Researcher: The target is an HPr family phosphocarrier protein from a Christensenellaceae bacterium, possibly just one domain of it: MKETPISIKSLLPFNRQQALRIVSKADNFRAQCLIKSKDGVINAKSVLGLMSLRPGDHRLSCNGVDEEQAHETLLELLSVMLSEK

The starting design is a 125-residue nanobody: QVQLVESGGGSVQAGGSLRLSCAASGNISNIAMMGWFRQGPGKEREGVASITVSGGTTYYTDSVKGRFTISQDNAKNTIYLQMNSLKPEDTAMYFCAGQLLSYGGLLSPRLVNYWGRGTQVTVSS

The predicted pose of the binder on its target:
Amino acid sequence: MKETPISIKSLLPFNRQQALRIVSKADNFRAQCLIKSKDGVINAKSVLGLMSLRPGDHRLSCNGVDEEQAHETLLELLSVMLSEK
Amino acid sequence: QVQLVESGGGSVQAGGSLRLSCAASGNISNIAMMGWFRQGPGKEREGVASITVSGGTTYYTDSVKGRFTISQDNAKNTIYLQMNSLKPEDTAMYFCAGQLLSYGGLLSPRLVNYWGRGTQVTVSS
Repeated sequence: MKETPISIKSLLPFNRQQALRIVSKADNFRAQCLIKSKDGVINAKSVLGLMSLRPGDHRLSCNGVDEEQAHETLLELLSVMLSEK
Repeated sequence: QVQLVESGGGSVQAGGSLRLSCAASGNISNIAMMGWFRQGPGKEREGVASITVSGGTTYYTDSVKGRFTISQDNAKNTIYLQMNSLKPEDTAMYFCAGQLLSYGGLLSPRLVNYWGRGTQVTVSS
């Protein structure tokens, strides 16, 4: 399992287009990709899940055969999205 | 709209010390981590030290632990790298970097959002 804290509060709430971008990248990987918080766990492969994500402390968790690549790719996308704001 | 400006580079004999500074300006309120990279002749750019803006948590590459100290002055939007016990192997162009995404560890070149122009550090034997 590859899991790290992430700072994405300034992107939230995700709109549909942002959620679709994230899902499109996450779907390339076999790993389970989760965004964890105190309020629960959101599947990064779910558009509706991502759009429901609330501000707070988050952790990005990827677990599977390609977990390192999935984790890195999702971090890179989040970094790009932050720079676009 | 973010500018990172390094200073404090120069030439020094082995065993000496230098202090690098990096002043950040512009739309910097969303920067979550800052840090230092270096690139020696014929080598890939490598992470040296990083610091989280909010918590002040520091990370170092193994070759500089105990010799280099990263610190920050949030009132001046500036980070520093105190480099002690310098070795010829520390000779490199040193780059300041800013990252919008917090990531536990040294900054990753692929995640860096803002780069400075670099400052040269030369350590002679």

How does it sit on the target?

Modeller: The predictions don't settle on a placement for it. Every structure and binding effect we discuss is computed rather than measured. Residues are numbered sequentially along each chain, without an antibody numbering scheme, and each variant is compared with the working design, the best one so far.

Researcher: Suppose we introduce S102I in the nanobody's CDR3. What happens to binding?

Modeller: Predicted binding decreases. A small, polar serine becomes a branched, hydrophobic isoleucine, but neither version has a reliable pose, so no contact explains the drop. The starting sequence remains the working design.

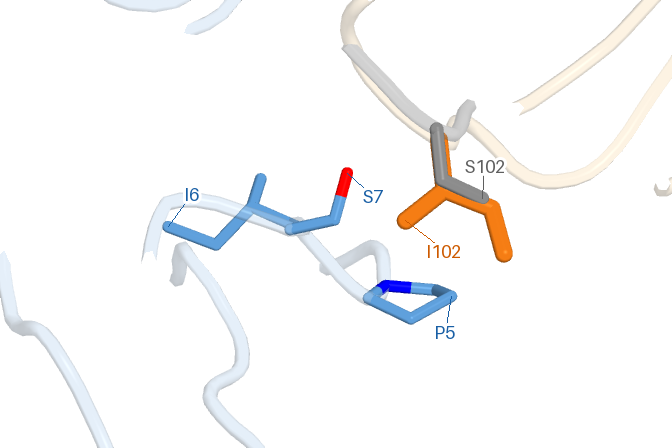
S102I near target P5, I6 and S7, with the old side chain in gray, the new one in orange and target residues in blue. Dashes in these pictures mark polar contacts in a single prediction; the description keeps to bonds found in a majority of the models.

Researcher: How does the S102Q variant stack up against the working design?

Modeller: Roughly level in the predictions. Glutamine is longer than serine but still polar and uncharged, which may be why it fares better than isoleucine. The placement is still uncertain, and serine stays.

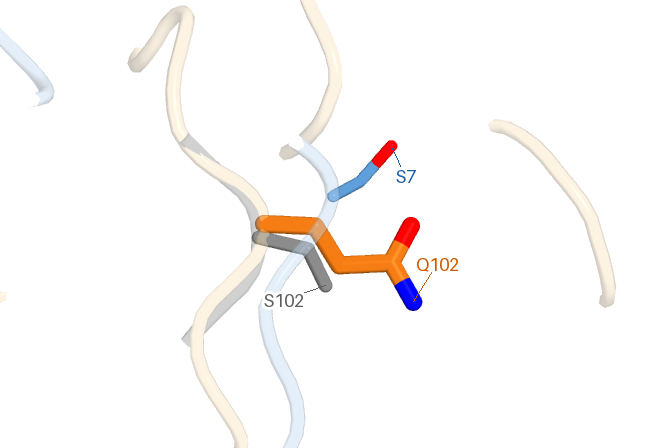
S102Q shown with target S7.

Researcher: Tell me whether R110V, also in CDR3, leaves binding better or worse.

Modeller: Worse, as modelled. Valine removes a positive charge and most of the side chain's reach. With no dependable pose before or after, I can't point to a lost partner. Arginine is kept.

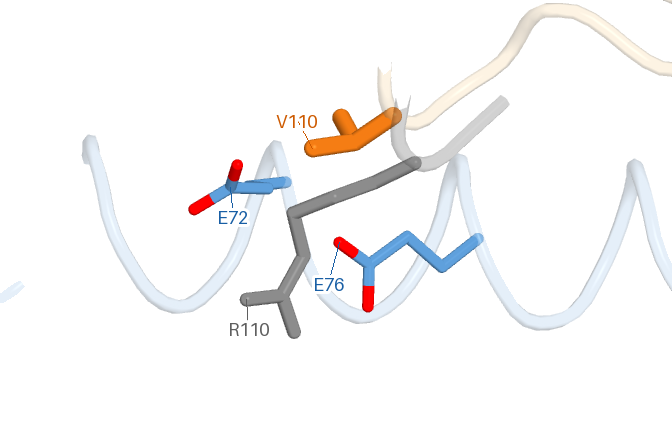
R110V shown with target E72 and E76.

Researcher: Does the L100D substitution in CDR3 tend to improve or spoil binding?

Modeller: It is predicted to spoil it, so leucine stays. Aspartate puts a negative charge where there was a hydrophobic side chain, which would be costly if the position needs to be buried. That is only an inference, since the pose remains unresolved.

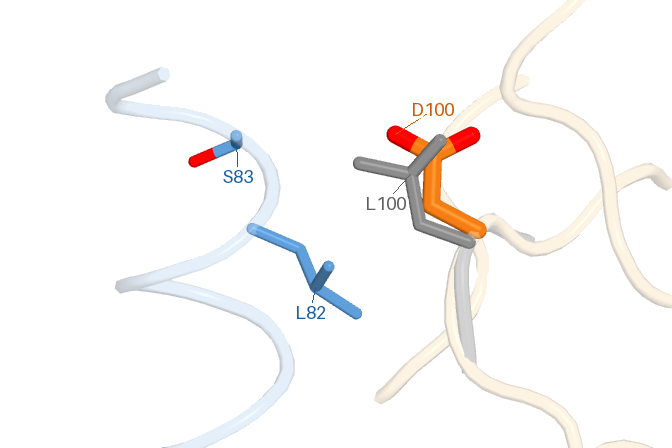
L100D shown with target L82 and S83.

Researcher: What happens to binding with R110Y?

Modeller: It is expected to decrease. Tyrosine offers bulk and a hydrogen-bonding hydroxyl, yet it falls short of arginine, as valine does. Both lack the positive charge, though there is still no firm pose to check that idea against. The working design is unchanged.

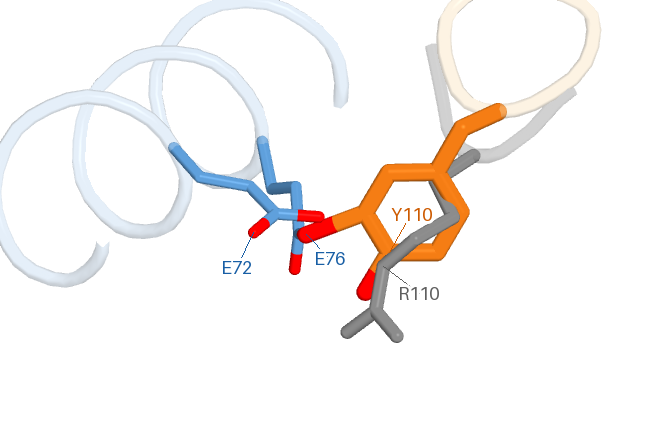
R110Y shown with target E72 and E76.

Researcher: And how does R110G compare with the working design?

Modeller: Behind it, by prediction, and again without a settled placement. Glycine removes the side chain and loosens the backbone. Branched, aromatic and minimal replacements all lose here, which suggests that arginine's charge or reach matters. We keep it.

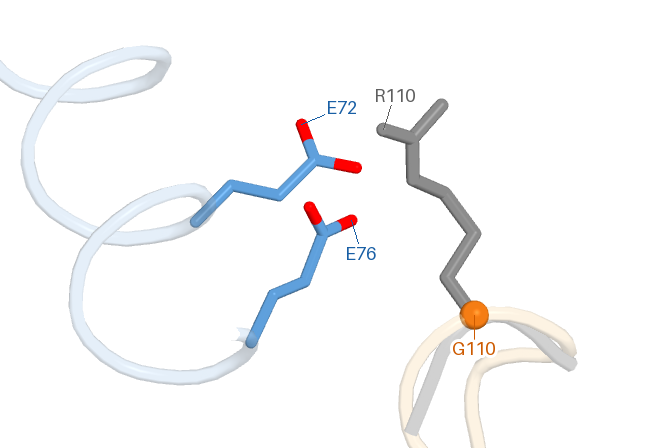
R110G shown with target E72 and E76.

Researcher: Is binding better or worse with L101K in CDR3?

Modeller: The computed result is worse, so leucine is retained. As at position 100, a charge replaces a hydrophobic side chain, so this stretch of the loop may need nonpolar residues. Neither pose is trustworthy enough to confirm that.

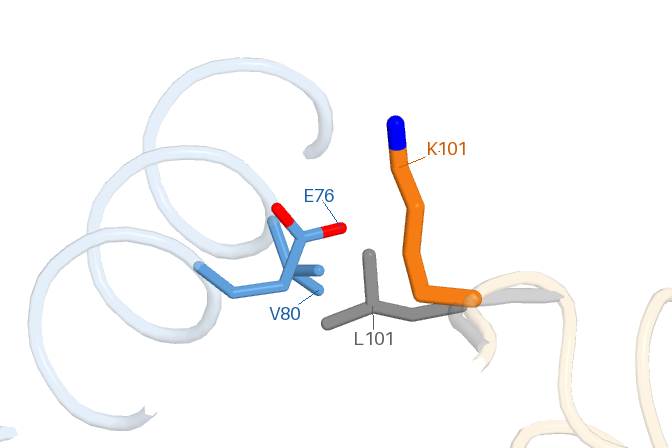
L101K shown with target E76 and V80, with the old binder laid onto the new pose.

Researcher: Would S108K, further along CDR3, improve binding or spoil it?

Modeller: It improves predicted binding, and this variant becomes the working design. The nanobody now has a defined pose, with CDR3 against a target helix. The new lysine only grazes E72 on that helix. Attraction to the glutamate may help position the loop, but so light a contact doesn't fully explain the gain.

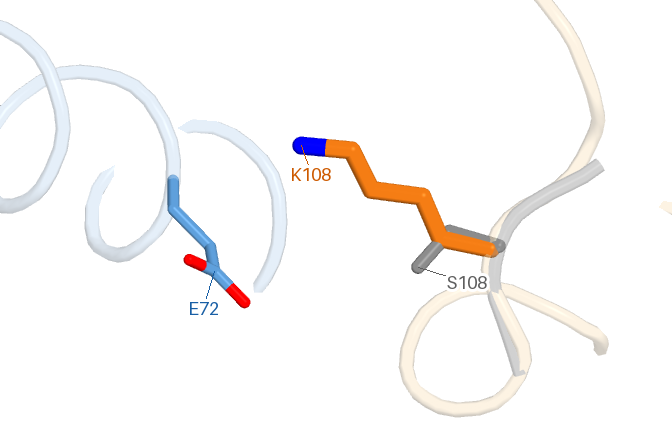
S108K shown with target E72.

Researcher: With that in place, what does L111W in CDR3 do to binding?

Modeller: Modelled binding decreases sharply. The nanobody's L111 rests on target L75 and E76, and its backbone hydrogen-bonds to target S79. With tryptophan, the defined pose is lost. The large, rigid ring probably can't fit where leucine does, so leucine stays.

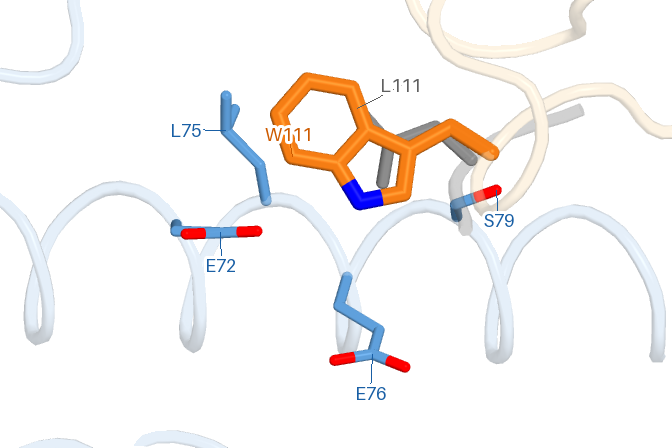
L111W shown with target E72, L75, E76 and S79.

Researcher: How does the L100F variant measure up?

Modeller: About level with the working design in predicted binding. Leucine packs against target L82 and S83, and phenylalanine keeps both while reaching target L11. Elsewhere, binder S102 gains packing on target S7, binder G104 forms a backbone hydrogen bond with target P5, and binder L111 settles against target S79. However, binder R110 stops packing on target E76.

The added contacts bring no net gain, so leucine is kept. Taken with L100D, this suggests the position needs hydrophobic character more than one exact shape.

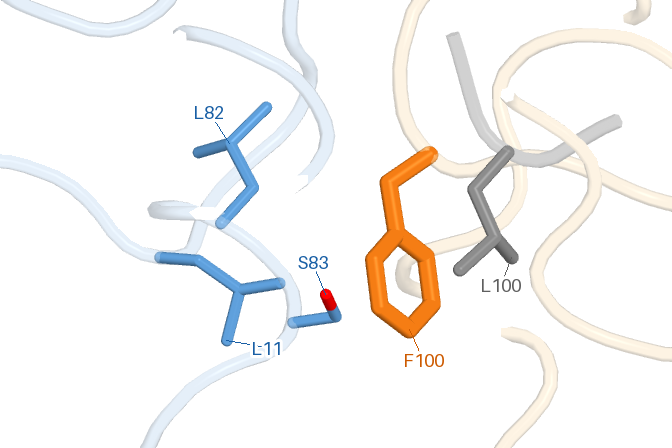
L100F shown with target L11, L82 and S83.

Researcher: Does V53T, in CDR2, leave binding better or worse?

Modeller: Far better, according to the predictions. Valine has no consistent contact with the target, whereas threonine hydrogen-bonds to K9 in a target loop. Binder S102 also gains packing on target S7. Threonine is almost the same shape as valine, with a hydroxyl in place of a methyl, so it plausibly adds a polar anchor without needing more room. V53T joins S108K in the working design.

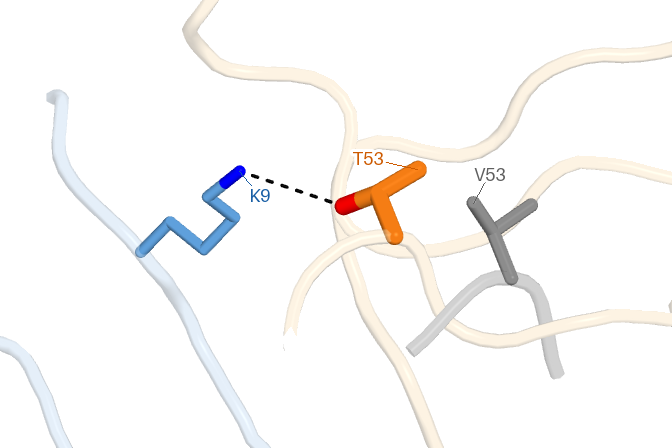
V53T shown with target K9.

Researcher: Next door in CDR2, does S54D tend to improve or spoil binding?

Modeller: It seems to do neither in the predictions. Serine only brushes target K9, while aspartate packs against it and forms a salt bridge. The cost of stripping water from both charges may cancel the attraction, as often happens at protein surfaces. Serine stays.

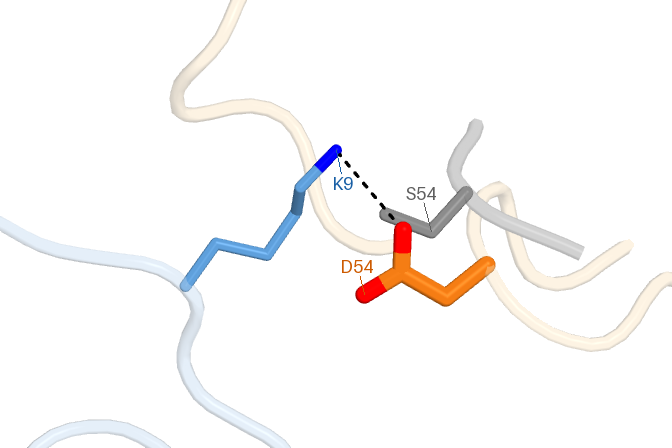
S54D shown with target K9.

Researcher: Suppose we introduce S29W in CDR1. What happens?

Modeller: Predicted binding decreases. Serine makes only glancing contact with target K9, and tryptophan does no more, so the big ring finds nothing new to pack against. The contacts don't show why it loses, and the substitution is dropped.

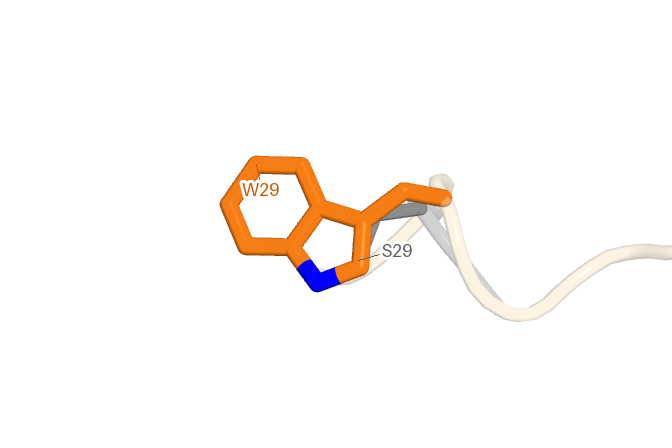
S29W, with no target residue close enough to be drawn.

Researcher: Back in CDR3, how does S102E stack up against the working design?

Modeller: Far behind it, as computed. Binder S102 now packs against S7 in a target strand, and their backbones share a hydrogen bond. With glutamate there is no longer a reliable pose. A long, charged side chain may be hard to accommodate where two backbones come so close. Serine is retained.

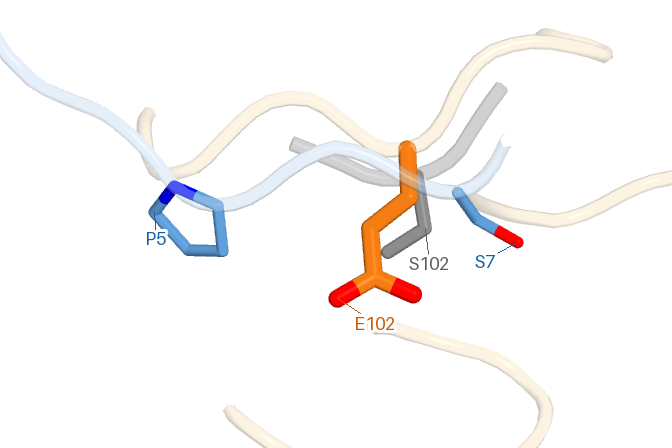
S102E shown with target P5 and S7.

Researcher: Tell me whether L111H leaves binding better or worse.

Modeller: Much worse, by prediction. Histidine, like tryptophan, leaves the placement uncertain, so leucine's packing on target L75 and E76 and its backbone bond to target S79 can't be counted on. Histidine is much smaller than tryptophan, so bulk is unlikely to be the whole story. The site appears to prefer an aliphatic side chain to a flat ring, and leucine stays.

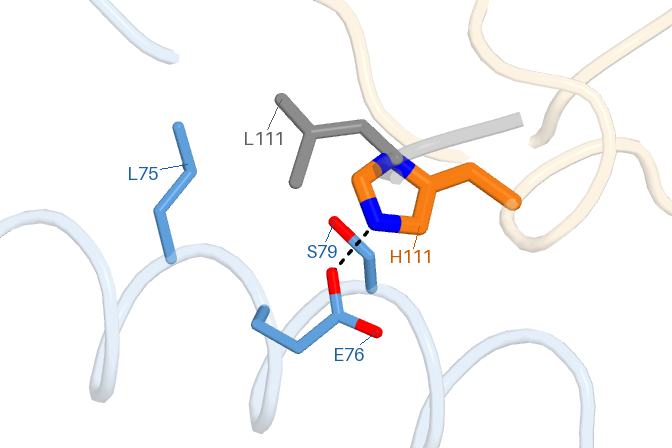
L111H shown with target L75, E76 and S79.

Researcher: Does S102R improve binding or spoil it?

Modeller: It is predicted to spoil it badly, and isn't kept. Serine's close pairing with target S7 again gives way to an unresolved pose. Opposite charges both do poorly, so the sign of the charge is probably not the issue. Glutamine's tie is only weak evidence of tolerance, because it is measured against a design with no settled pose.

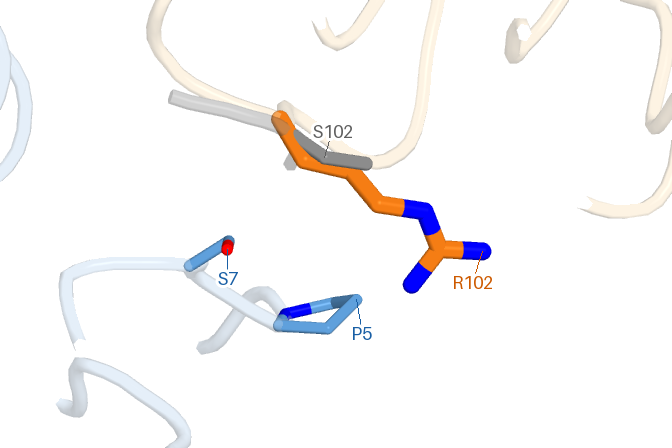
S102R shown with target P5 and S7.

Researcher: What happens to binding with Y103T, the next position in CDR3?

Modeller: Modelled binding increases. Tyrosine skims target T4, P5, I6 and L75 without sitting firmly on any of them. Threonine packs properly against L75. The compact side chain may let the loop seat itself better between the target's strand and helix. Y103T is carried into the working design.

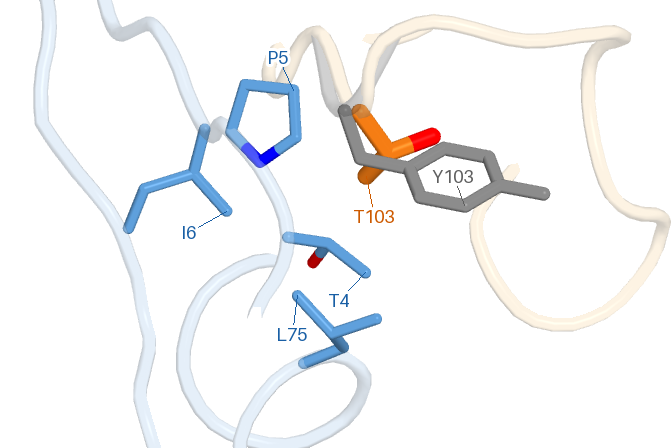
Y103T shown with target T4, P5, I6 and L75.

Researcher: How does the S102A variant compare with that working design?

Modeller: Far behind in predicted binding, so serine stays. Alanine makes only light contact with target P5, I6 and S7, and the backbone hydrogen bond to S7 is gone. Binder L101 gains packing on target L82, but CDR1 loses its hold: binder S29 gives up a backbone hydrogen bond to target K9, and binder N30 loses its hydrogen bond to target S10 and its packing on target L11.

Alanine is smaller than serine, so crowding can't explain every loss at this position. Serine's hydroxyl may help hold the loop in shape, though the contacts don't show that directly.

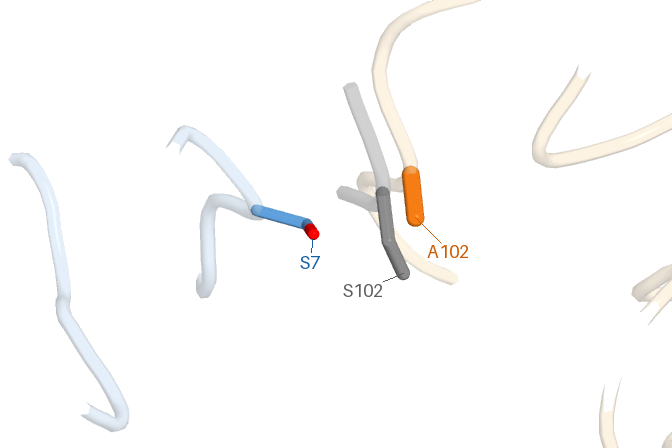
S102A shown with target S7.

Researcher: Which design is best overall?

Modeller: The one carrying V53T, Y103T and S108K. It has a confidently modelled interface and is predicted to bind far better than the starting design.

Its sequence is: QVQLVESGGGSVQAGGSLRLSCAASGNISNIAMMGWFRQGPGKEREGVASITTSGGTTYYTDSVKGRFTISQDNAKNTIYLQMNSLKPEDTAMYFCAGQLLSTGGLLKPRLVNYWGRGTQVTVSS

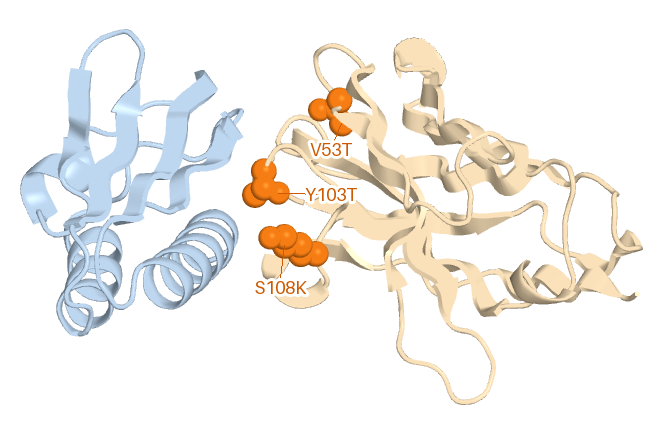
The whole final complex, with the target in pale blue, the binder in pale orange and the side chains that differ from the start as orange spheres.

Researcher: So what does this target want from a binder?

Modeller: The predictions favor a CDR3 that bridges the target's strand around S7 and its helix from E72 to S83, using hydrophobic side chains. Binder L100 packs on target L11, L82 and S83, binder L101 on target I8 and L75, and binder L111 on target L75 and E76. A compact threonine at binder position 103 also rests on target L75.

Polar contacts complete that surface. Binder S102 pairs its backbone with target S7, and binder N113 hydrogen-bonds to target S79. Binder R110 forms salt bridges with target E72 and E76, which fits the losses with its uncharged replacements. Lysine is favored at binder position 108 too, though it is not a main contact.

At the target's K9 to L11 loop, the predictions favor small, neutral partners. Binder T53 and the backbone of binder S29 hydrogen-bond to target K9, binder A32 packs against it, and binder N30 engages target S10 and L11.

The predictions argue against aspartate at binder position 100, lysine at 101, rings at 111, tryptophan at 29, and giving up S102 or R110. Extra contacts alone, as with L100F and S54D, bring no expected gain.